# Reading the surface of proteasome assembly chaperone 3

The surface in question is a stretch of beta strands and neighboring loops on proteasome assembly chaperone 3 from Ogataea. A helical minibinder of 63 residues covers it, mainly with its second and third helices.

Target sequence: MSTTNIVKSVEPSFGAPFDIVLTLSKTKPLKENINTVPITVHISTEPNADLGCYVYSIVDTRTPSENPQIYQTLLNNASETLVDLGKRLGQLVSKKYLVPSYVSLSGQVSMQDFMGLIQETFALIEENWKINND

Starting binder: MSEKEKEIEKLLKELKKYSPEVSEQLRQIFKYVKISEENFLRIVKKVYKIAKKPYELAVKENN

A model of the two together, with the target as the first chain:
């Protein structure tokens, strides 16, 4: 099984620049194949900063639901602010693609910049990995 | 190579069998962030447990 590793440097009109490191399987899973491969996202606003958070998210398949819950586990929690943002991003990714997600954030991320960070992350995933749900 | 580096490398190779995506992310994290080998090994061990049994650890912590 091969992977795609993508690095993108983003320089937004407002806010600090940041790097996205995305790792995906080359094969996009079918929608019914819940939790079969993960999406991994690392976002950094400055080099050599501490790892502020590392968040694992997974879709709950134990209880049948049209809107399943996302369960999360903290793998690293050095910054309460970054943990909150990493949980939010991890939930959105796992809910949209029905896969486990691993989200890590390093550096400084403000709530003001977070919406742009979400948008760039999803755009990069969509560019490189599309959902096979018709 | 230190003893911790050898253990990290061994675990990342084993992790690749379960999830090559996460093994690659951990290598990228170690390259880009400021982290001690001790703390990184702790994280790699947690990730390895999840990759082997992805539901077990997450369910226990949320229940």
């Amino acid at each position: 099984m091969s992977t795609t590793n993508i690095v993108k440097s983003v320089e937004p009109s407002f806010g600090a620049p940041f790097d996205i490191v995305l790792t995906l399987s080359k094969t996009k899973p079918l929608k019914e194949n819940i939790n079969t491969v993960p999406i991994t996202v690392h976002i950094s606003t400055e080099p050599n900063a501490d790892l502020g958070c590392y968040v694992y998210s997974i879709v709950d398949t134990r209880t049948p639901s049209e809107n399943p819950q996302i369960y999360q586990t903290l793998l690293n929690n050095a910054s309460e602010t970054l943990v909150d943002l990493g949980k939010r991003l991890g939930q959105l990714v796992s809910k949209k693609y029905l896969v486990p997600s691993y989200v890590s954030l390093s550096g400084q991320v403000s709530m003001q910049d977070f919406m742009g960070l979400i948008q760039e992350t999803f755009a990069l995933i969509e560019e490189n990995w599309k959902i096979n749900n018709d | 190579m230190s003893e911790k580096e050898k253990e990290i490398e061994k675990l990342l190779k084993e992790l690749k069998k379960y999830s090559p995506e996460v093994s690659e992310q951990l290598r990228q994290i170690f390259k880009y962030v400021k982290i001690s080998e001790e703390n990184f090994l702790r994280i790699v061990k947690k990730v390895y447990k999840i990759a082997k049994k992805p539901y077990e650890l997450a369910v226990k912590e949320n229940n």

Every structure and binding outcome here is computed, and none is measured. Each mutant is built on the best design so far, called the template, and compared with it. Mutations always refer to the binder.

## The strand edge and the binder's loop

Problem: Binder E21 lies against target T3, T23, L24, S25 and P38, and E61 against target T73. Would E21D with E61M bind less well than the template?

Solution: Yes, less well, by prediction. D21 keeps only target T3 and T23, and M61 just grazes Q72. Lost contact may explain it, though either mutation could be responsible.

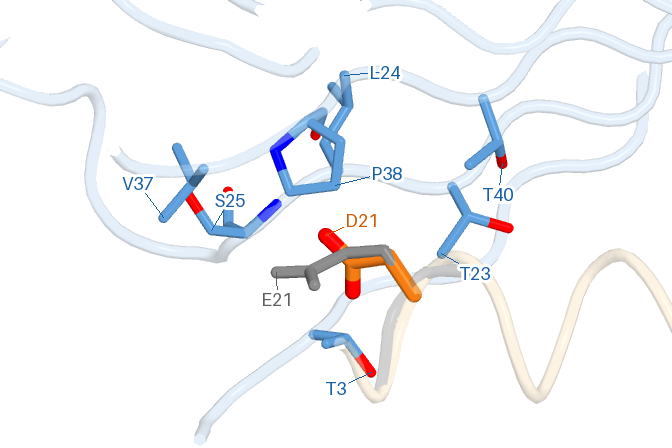
E21D beside target T3, T23, S25 and P38, with the old side chain gray, the new one orange and target residues blue. Throughout, dashed lines are the polar contacts of just the one model drawn; some don't hold up in repeat predictions, and the text doesn't count them.

Problem: Binder V33 and I35 both brush target L51, and V33 also skims H42 and S106. Does V33D with I35T bind more tightly?

Solution: No, predicted binding is weaker. D33 hydrogen-bonds to target H42 and S106, while T35 makes no lasting contact. Those bonds may not repay the cost of stripping water from a charge near a leucine.

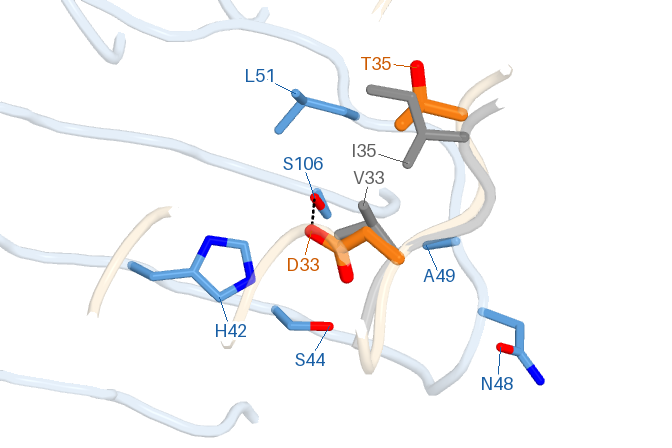
V33D and I35T near target H42, L51 and S106.

## Along the third helix

Problem: Binder P54 hydrogen-bonds through its backbone to target Y56. Would P54D be a gain or a loss?

Solution: A predicted gain, and P54D enters the template. D54 also bonds to target Y56. A carboxylate is a good partner for a tyrosine hydroxyl, and removing proline may relax the helix too.

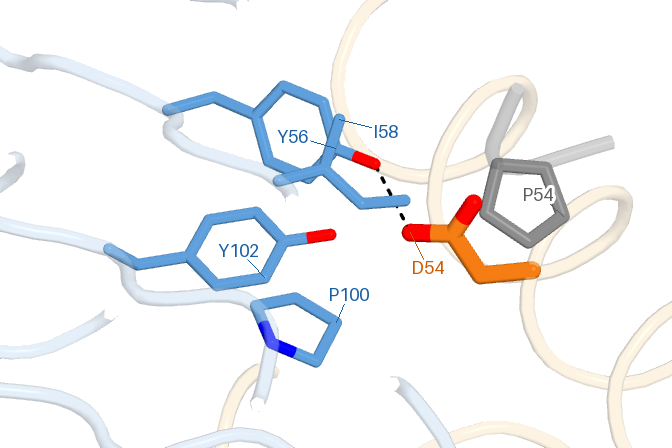
P54D with target Y56, I58 and P100.

Problem: Binder K46 now only skims target L74 and L75. Does K46Y hurt or help?

Solution: Neither, in the model, so K46 stays. The ring rests on target T73 and L75, but the extra contact brings no evident benefit.

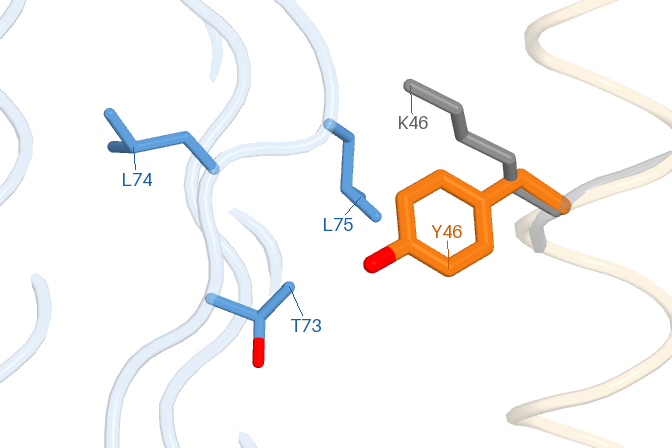
K46Y beside target T73, L74 and L75.

Problem: Binder D54 bonds to target Y56, and A58 touches target T36. How would D54Y with A58V fare?

Solution: Likely worse than the template. The new tyrosine bonds to the backbone of target N35 and T36 and leans on P100, while V58 hardly reaches N35. Giving up the bond to target Y56 is one possible cost.

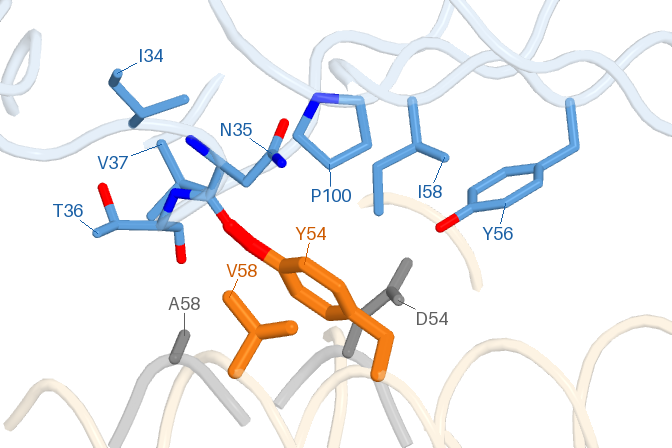
D54Y and A58V among target N35, T36, Y56 and P100.

## Both ends of the interface

Problem: Binder Y32 shares a backbone hydrogen bond with target N48. Would Y32W bind less well?

Solution: No, it is expected to bind about as well, and is not kept. W32 preserves the bond and covers target V7, D19 and V21. There seems to be room here, but no reward for bulk alone.

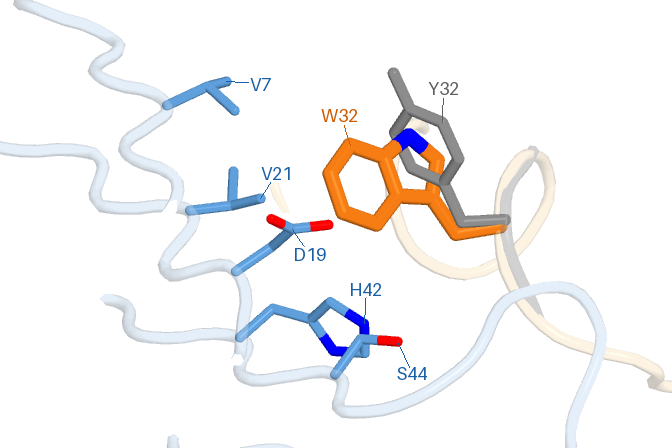
Y32W over target V7, D19 and V21.

Problem: Binder L26 sits on target Y54, and binder D54 bonds to target Y56. Does L26F with D54Y bind more tightly?

Solution: No, modelled binding is weaker. F26 still meets target Y54, while the binder's new tyrosine lies against target I58. Both mutants carrying D54Y lose the Y56 bond and do worse, which suggests a cause without isolating it.

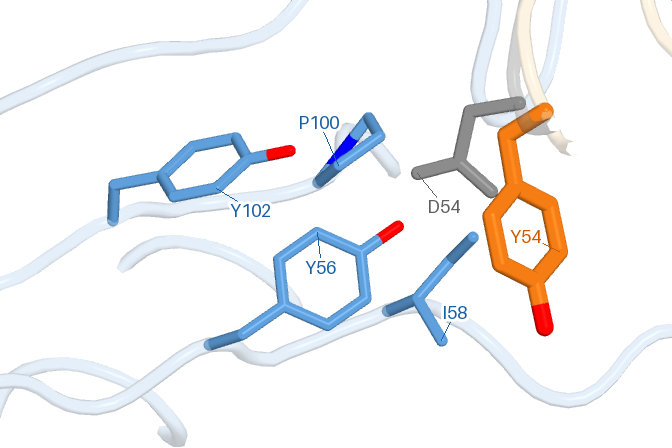
D54Y near target Y56, I58 and P100.

Problem: Binder E21 touches target T3, T23, L24 and P38, and D54 bonds to target Y56. Would E21P with D54E be a gain or a loss?

Solution: Neither, by prediction, and the template stands. P21 retains target T3, T23 and P38, while E54 shifts to N35. Unless the two effects cancel, neither a charge at 21 nor the Y56 bond is essential.

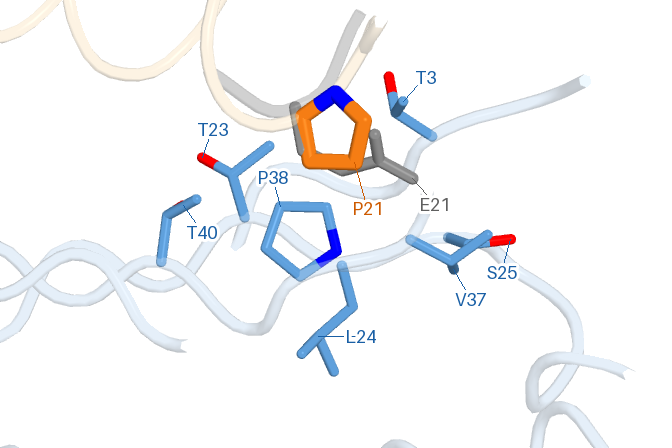
E21P beside target T3, T23 and P38.

Problem: Binder N62 lightly brushes target N33 and T36. Does N62V hurt or help?

Solution: Neither, as computed, so N62 stays. V62 has no persistent partner, and this tip of the helix probably contributes little.

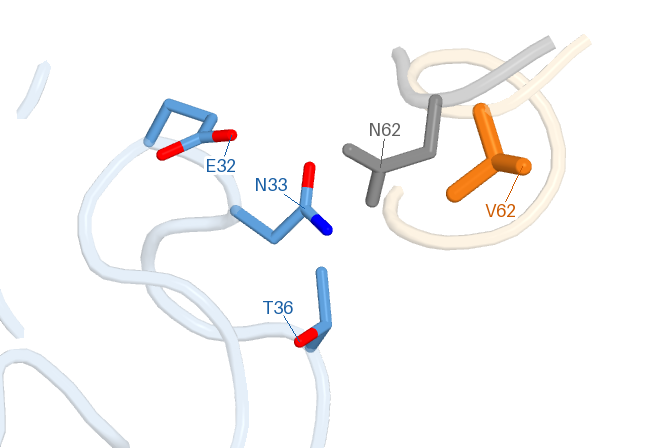
N62V near target E32, N33 and T36.

## The middle of the sheet and its surroundings

Problem: Binder K16 has no regular target contact. Q25 touches target T40, Y54 and Y102, with hydrogen bonds to Y54, S104 and the backbone of V41 and Y102. How would K16E with Q25N fare?

Solution: Likely better, and both join the template. N25 keeps target T40 and the bond to Y54, while E16 stays off the interface. Fewer bonds do not explain an improvement. The shorter amide may fit more comfortably, or the charge change may matter.

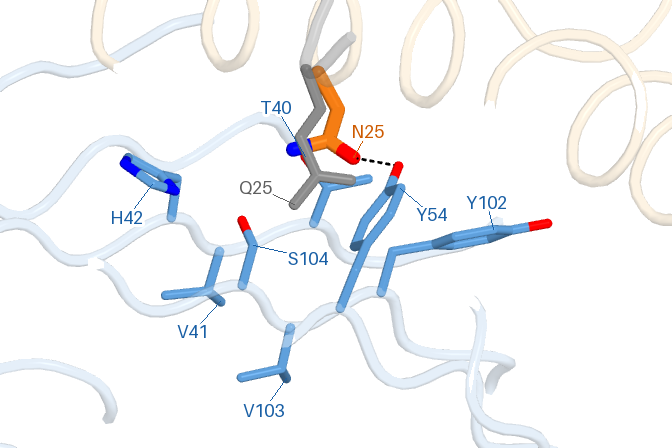
Q25N among target T40, Y54, Y102 and S104.

Problem: Binder P20 rests on target T3, and I43 on target Y54 and N76. Would P20Y with I43M bind less well?

Solution: Yes, the model expects so. Y20 still touches target T3, while M43 keeps Y54 but trades N76 for L51. Flexible methionine may fill this spot less snugly than isoleucine, though P20Y could also be the cause.

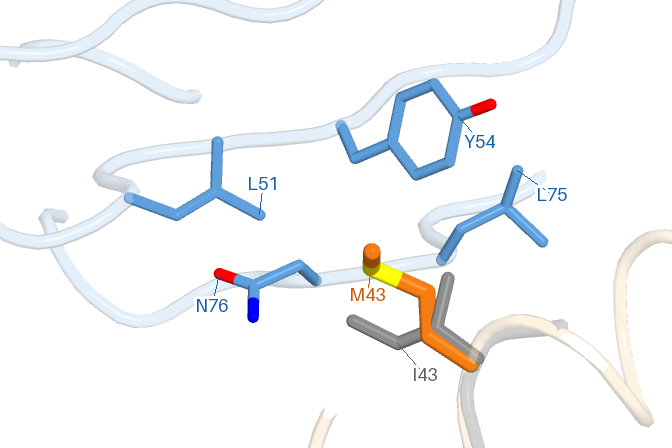
I43M with target L51, Y54 and N76.

Problem: Binder K34 touches target N48 and bonds backbone to backbone with A49. Does K34M bind more tightly?

Solution: No, predicted binding is essentially unchanged, and K34 stays. M34 makes the same contacts, so the backbone probably matters more than the charge.

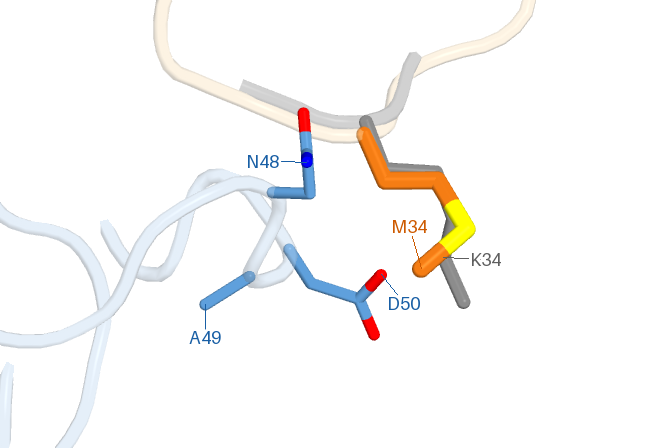
K34M beside target N48, A49 and D50.

Problem: Binder V22 lies on target P38 and Y102, and I43 on target Y54 and N76. Would V22I with I43W be a gain or a loss?

Solution: A large predicted loss. The binder settles into a different pose, with I22 on target Y54, L75 and Y102, and W43 on H42 and L51. The original arrangement probably cannot hold the added bulk.

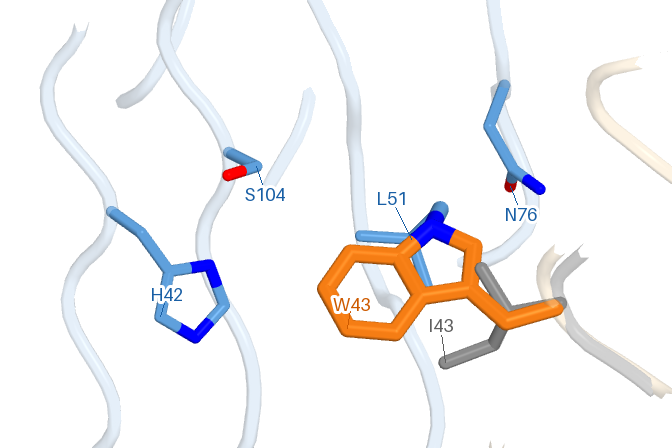
I43W near target H42, L51 and N76, with the template laid onto the mutant's pose.

Problem: Binder L26 sits against target Y54. Does L26N hurt or help?

Solution: Neither, in the model, so L26 stays. N26 hydrogen-bonds to the same tyrosine, perhaps making up for the lost nonpolar contact.

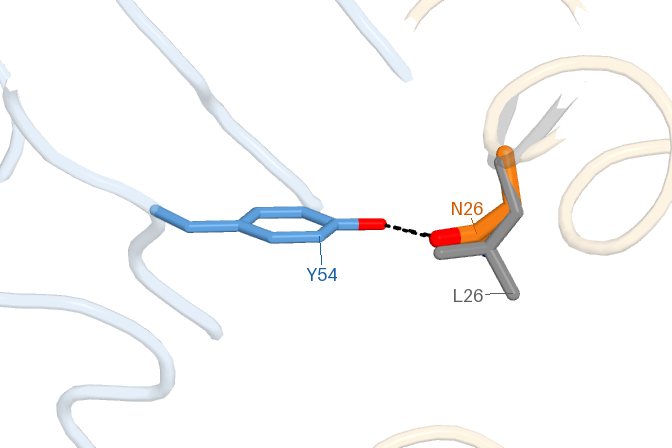
L26N beside target Y54.

Problem: Binder N25 touches target T40 and bonds to Y54, while I29 spans target H42, L51, Y54 and S104. How would N25F with I29V fare?

Solution: Likely far worse. F25 presses against target T40, V41, H42 and Y54 without the hydrogen bond, and V29 reaches only H42. The pair plausibly crowds a polar spot while hollowing out the packing next door.

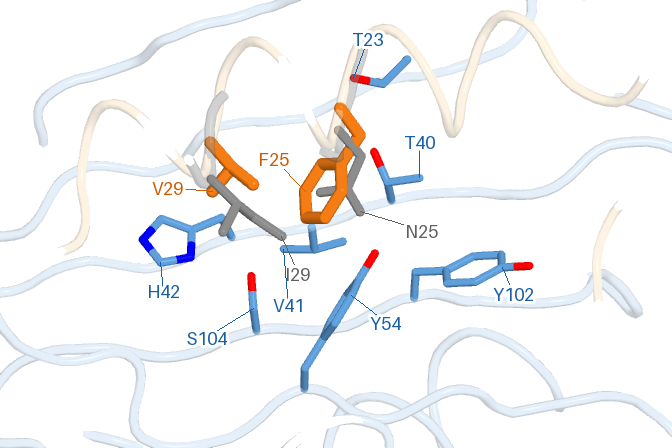
N25F and I29V among target T40, H42, Y54 and S104.

## The end and middle of the second helix

Problem: Binder F30 has no lasting target contact, while Y32 touches target V21 and H42 and bonds to the backbone of N48. Would F30K with Y32R bind less well?

Solution: No, it is predicted to bind better, and both are adopted. R32 keeps the backbone bond and lies across target V7 and V21, while K30 stays clear of the target. Arginine's long stem suits valines, and its charge may complement nearby target D19, although no salt bridge appears. F30K could contribute indirectly.

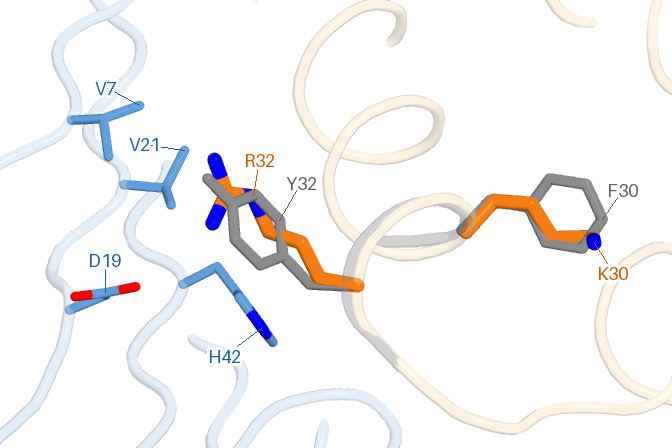
Y32R and F30K, with target V7, D19, V21 and H42.

Problem: Binder N25 touches target T40 and Y54, hydrogen-bonding to the latter. Does N25D bind more tightly?

Solution: No, computed binding is essentially unchanged, and N25 stays. D25 keeps target T40 and the bond to Y54, suggesting that either short polar side chain can serve.

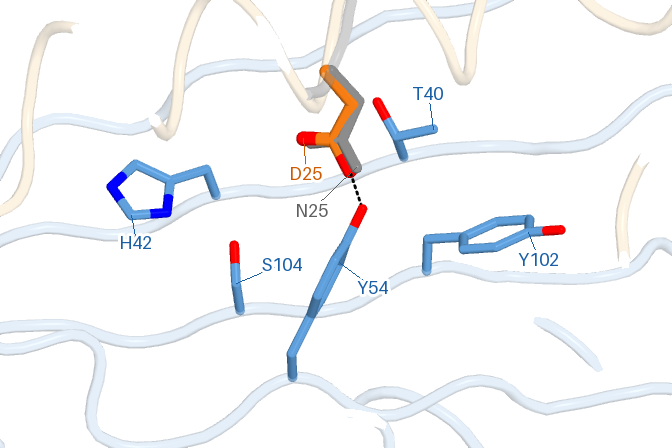
N25D among target T40, H42 and Y54.

## What this target wants

The best design carries K16E, Q25N, F30K, Y32R and P54D. It is predicted to bind far better than the starting binder, with a confidently modelled interface.

Final binder: MSEKEKEIEKLLKELEKYSPEVSENLRQIKKRVKISEENFLRIVKKVYKIAKKDYELAVKENN

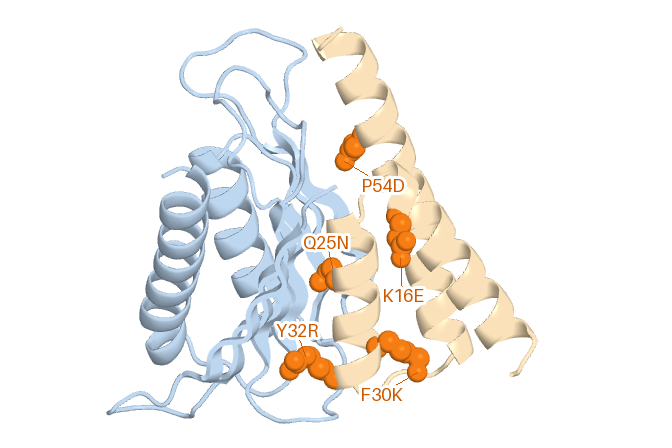
The final complex, with the target pale blue, the binder pale orange and side chains that differ from the start as orange spheres.

The predictions favor a close fit around target Y54. Binder I29, I43 and V47 supply branched nonpolar side chains there, with V22 nearby on target P38 and Y102. Position 25 suits a short polar residue, N or D, that bonds to the tyrosine, and position 26 accepts L or N.

Toward the edges, the models favor a residue at binder 21 that reaches target T3, T23 and P38, as E and P do. They also favor R32 over target V7 and V21, though it is tested only alongside F30K. The backbone at binder 32 and 34 holds target N48 and A49. Aspartate at binder 54, facing target Y56, is the one improvement traced to a single mutation.

The predictions argue against larger residues at binder 22 and 43, an aromatic at 25 with a smaller residue at 29, polar replacements at 33 and 35, and tyrosine at 54. All these warnings come from paired mutations, so individual blame is uncertain. Extra aromatic contact at 32 or 46 brings no predicted gain.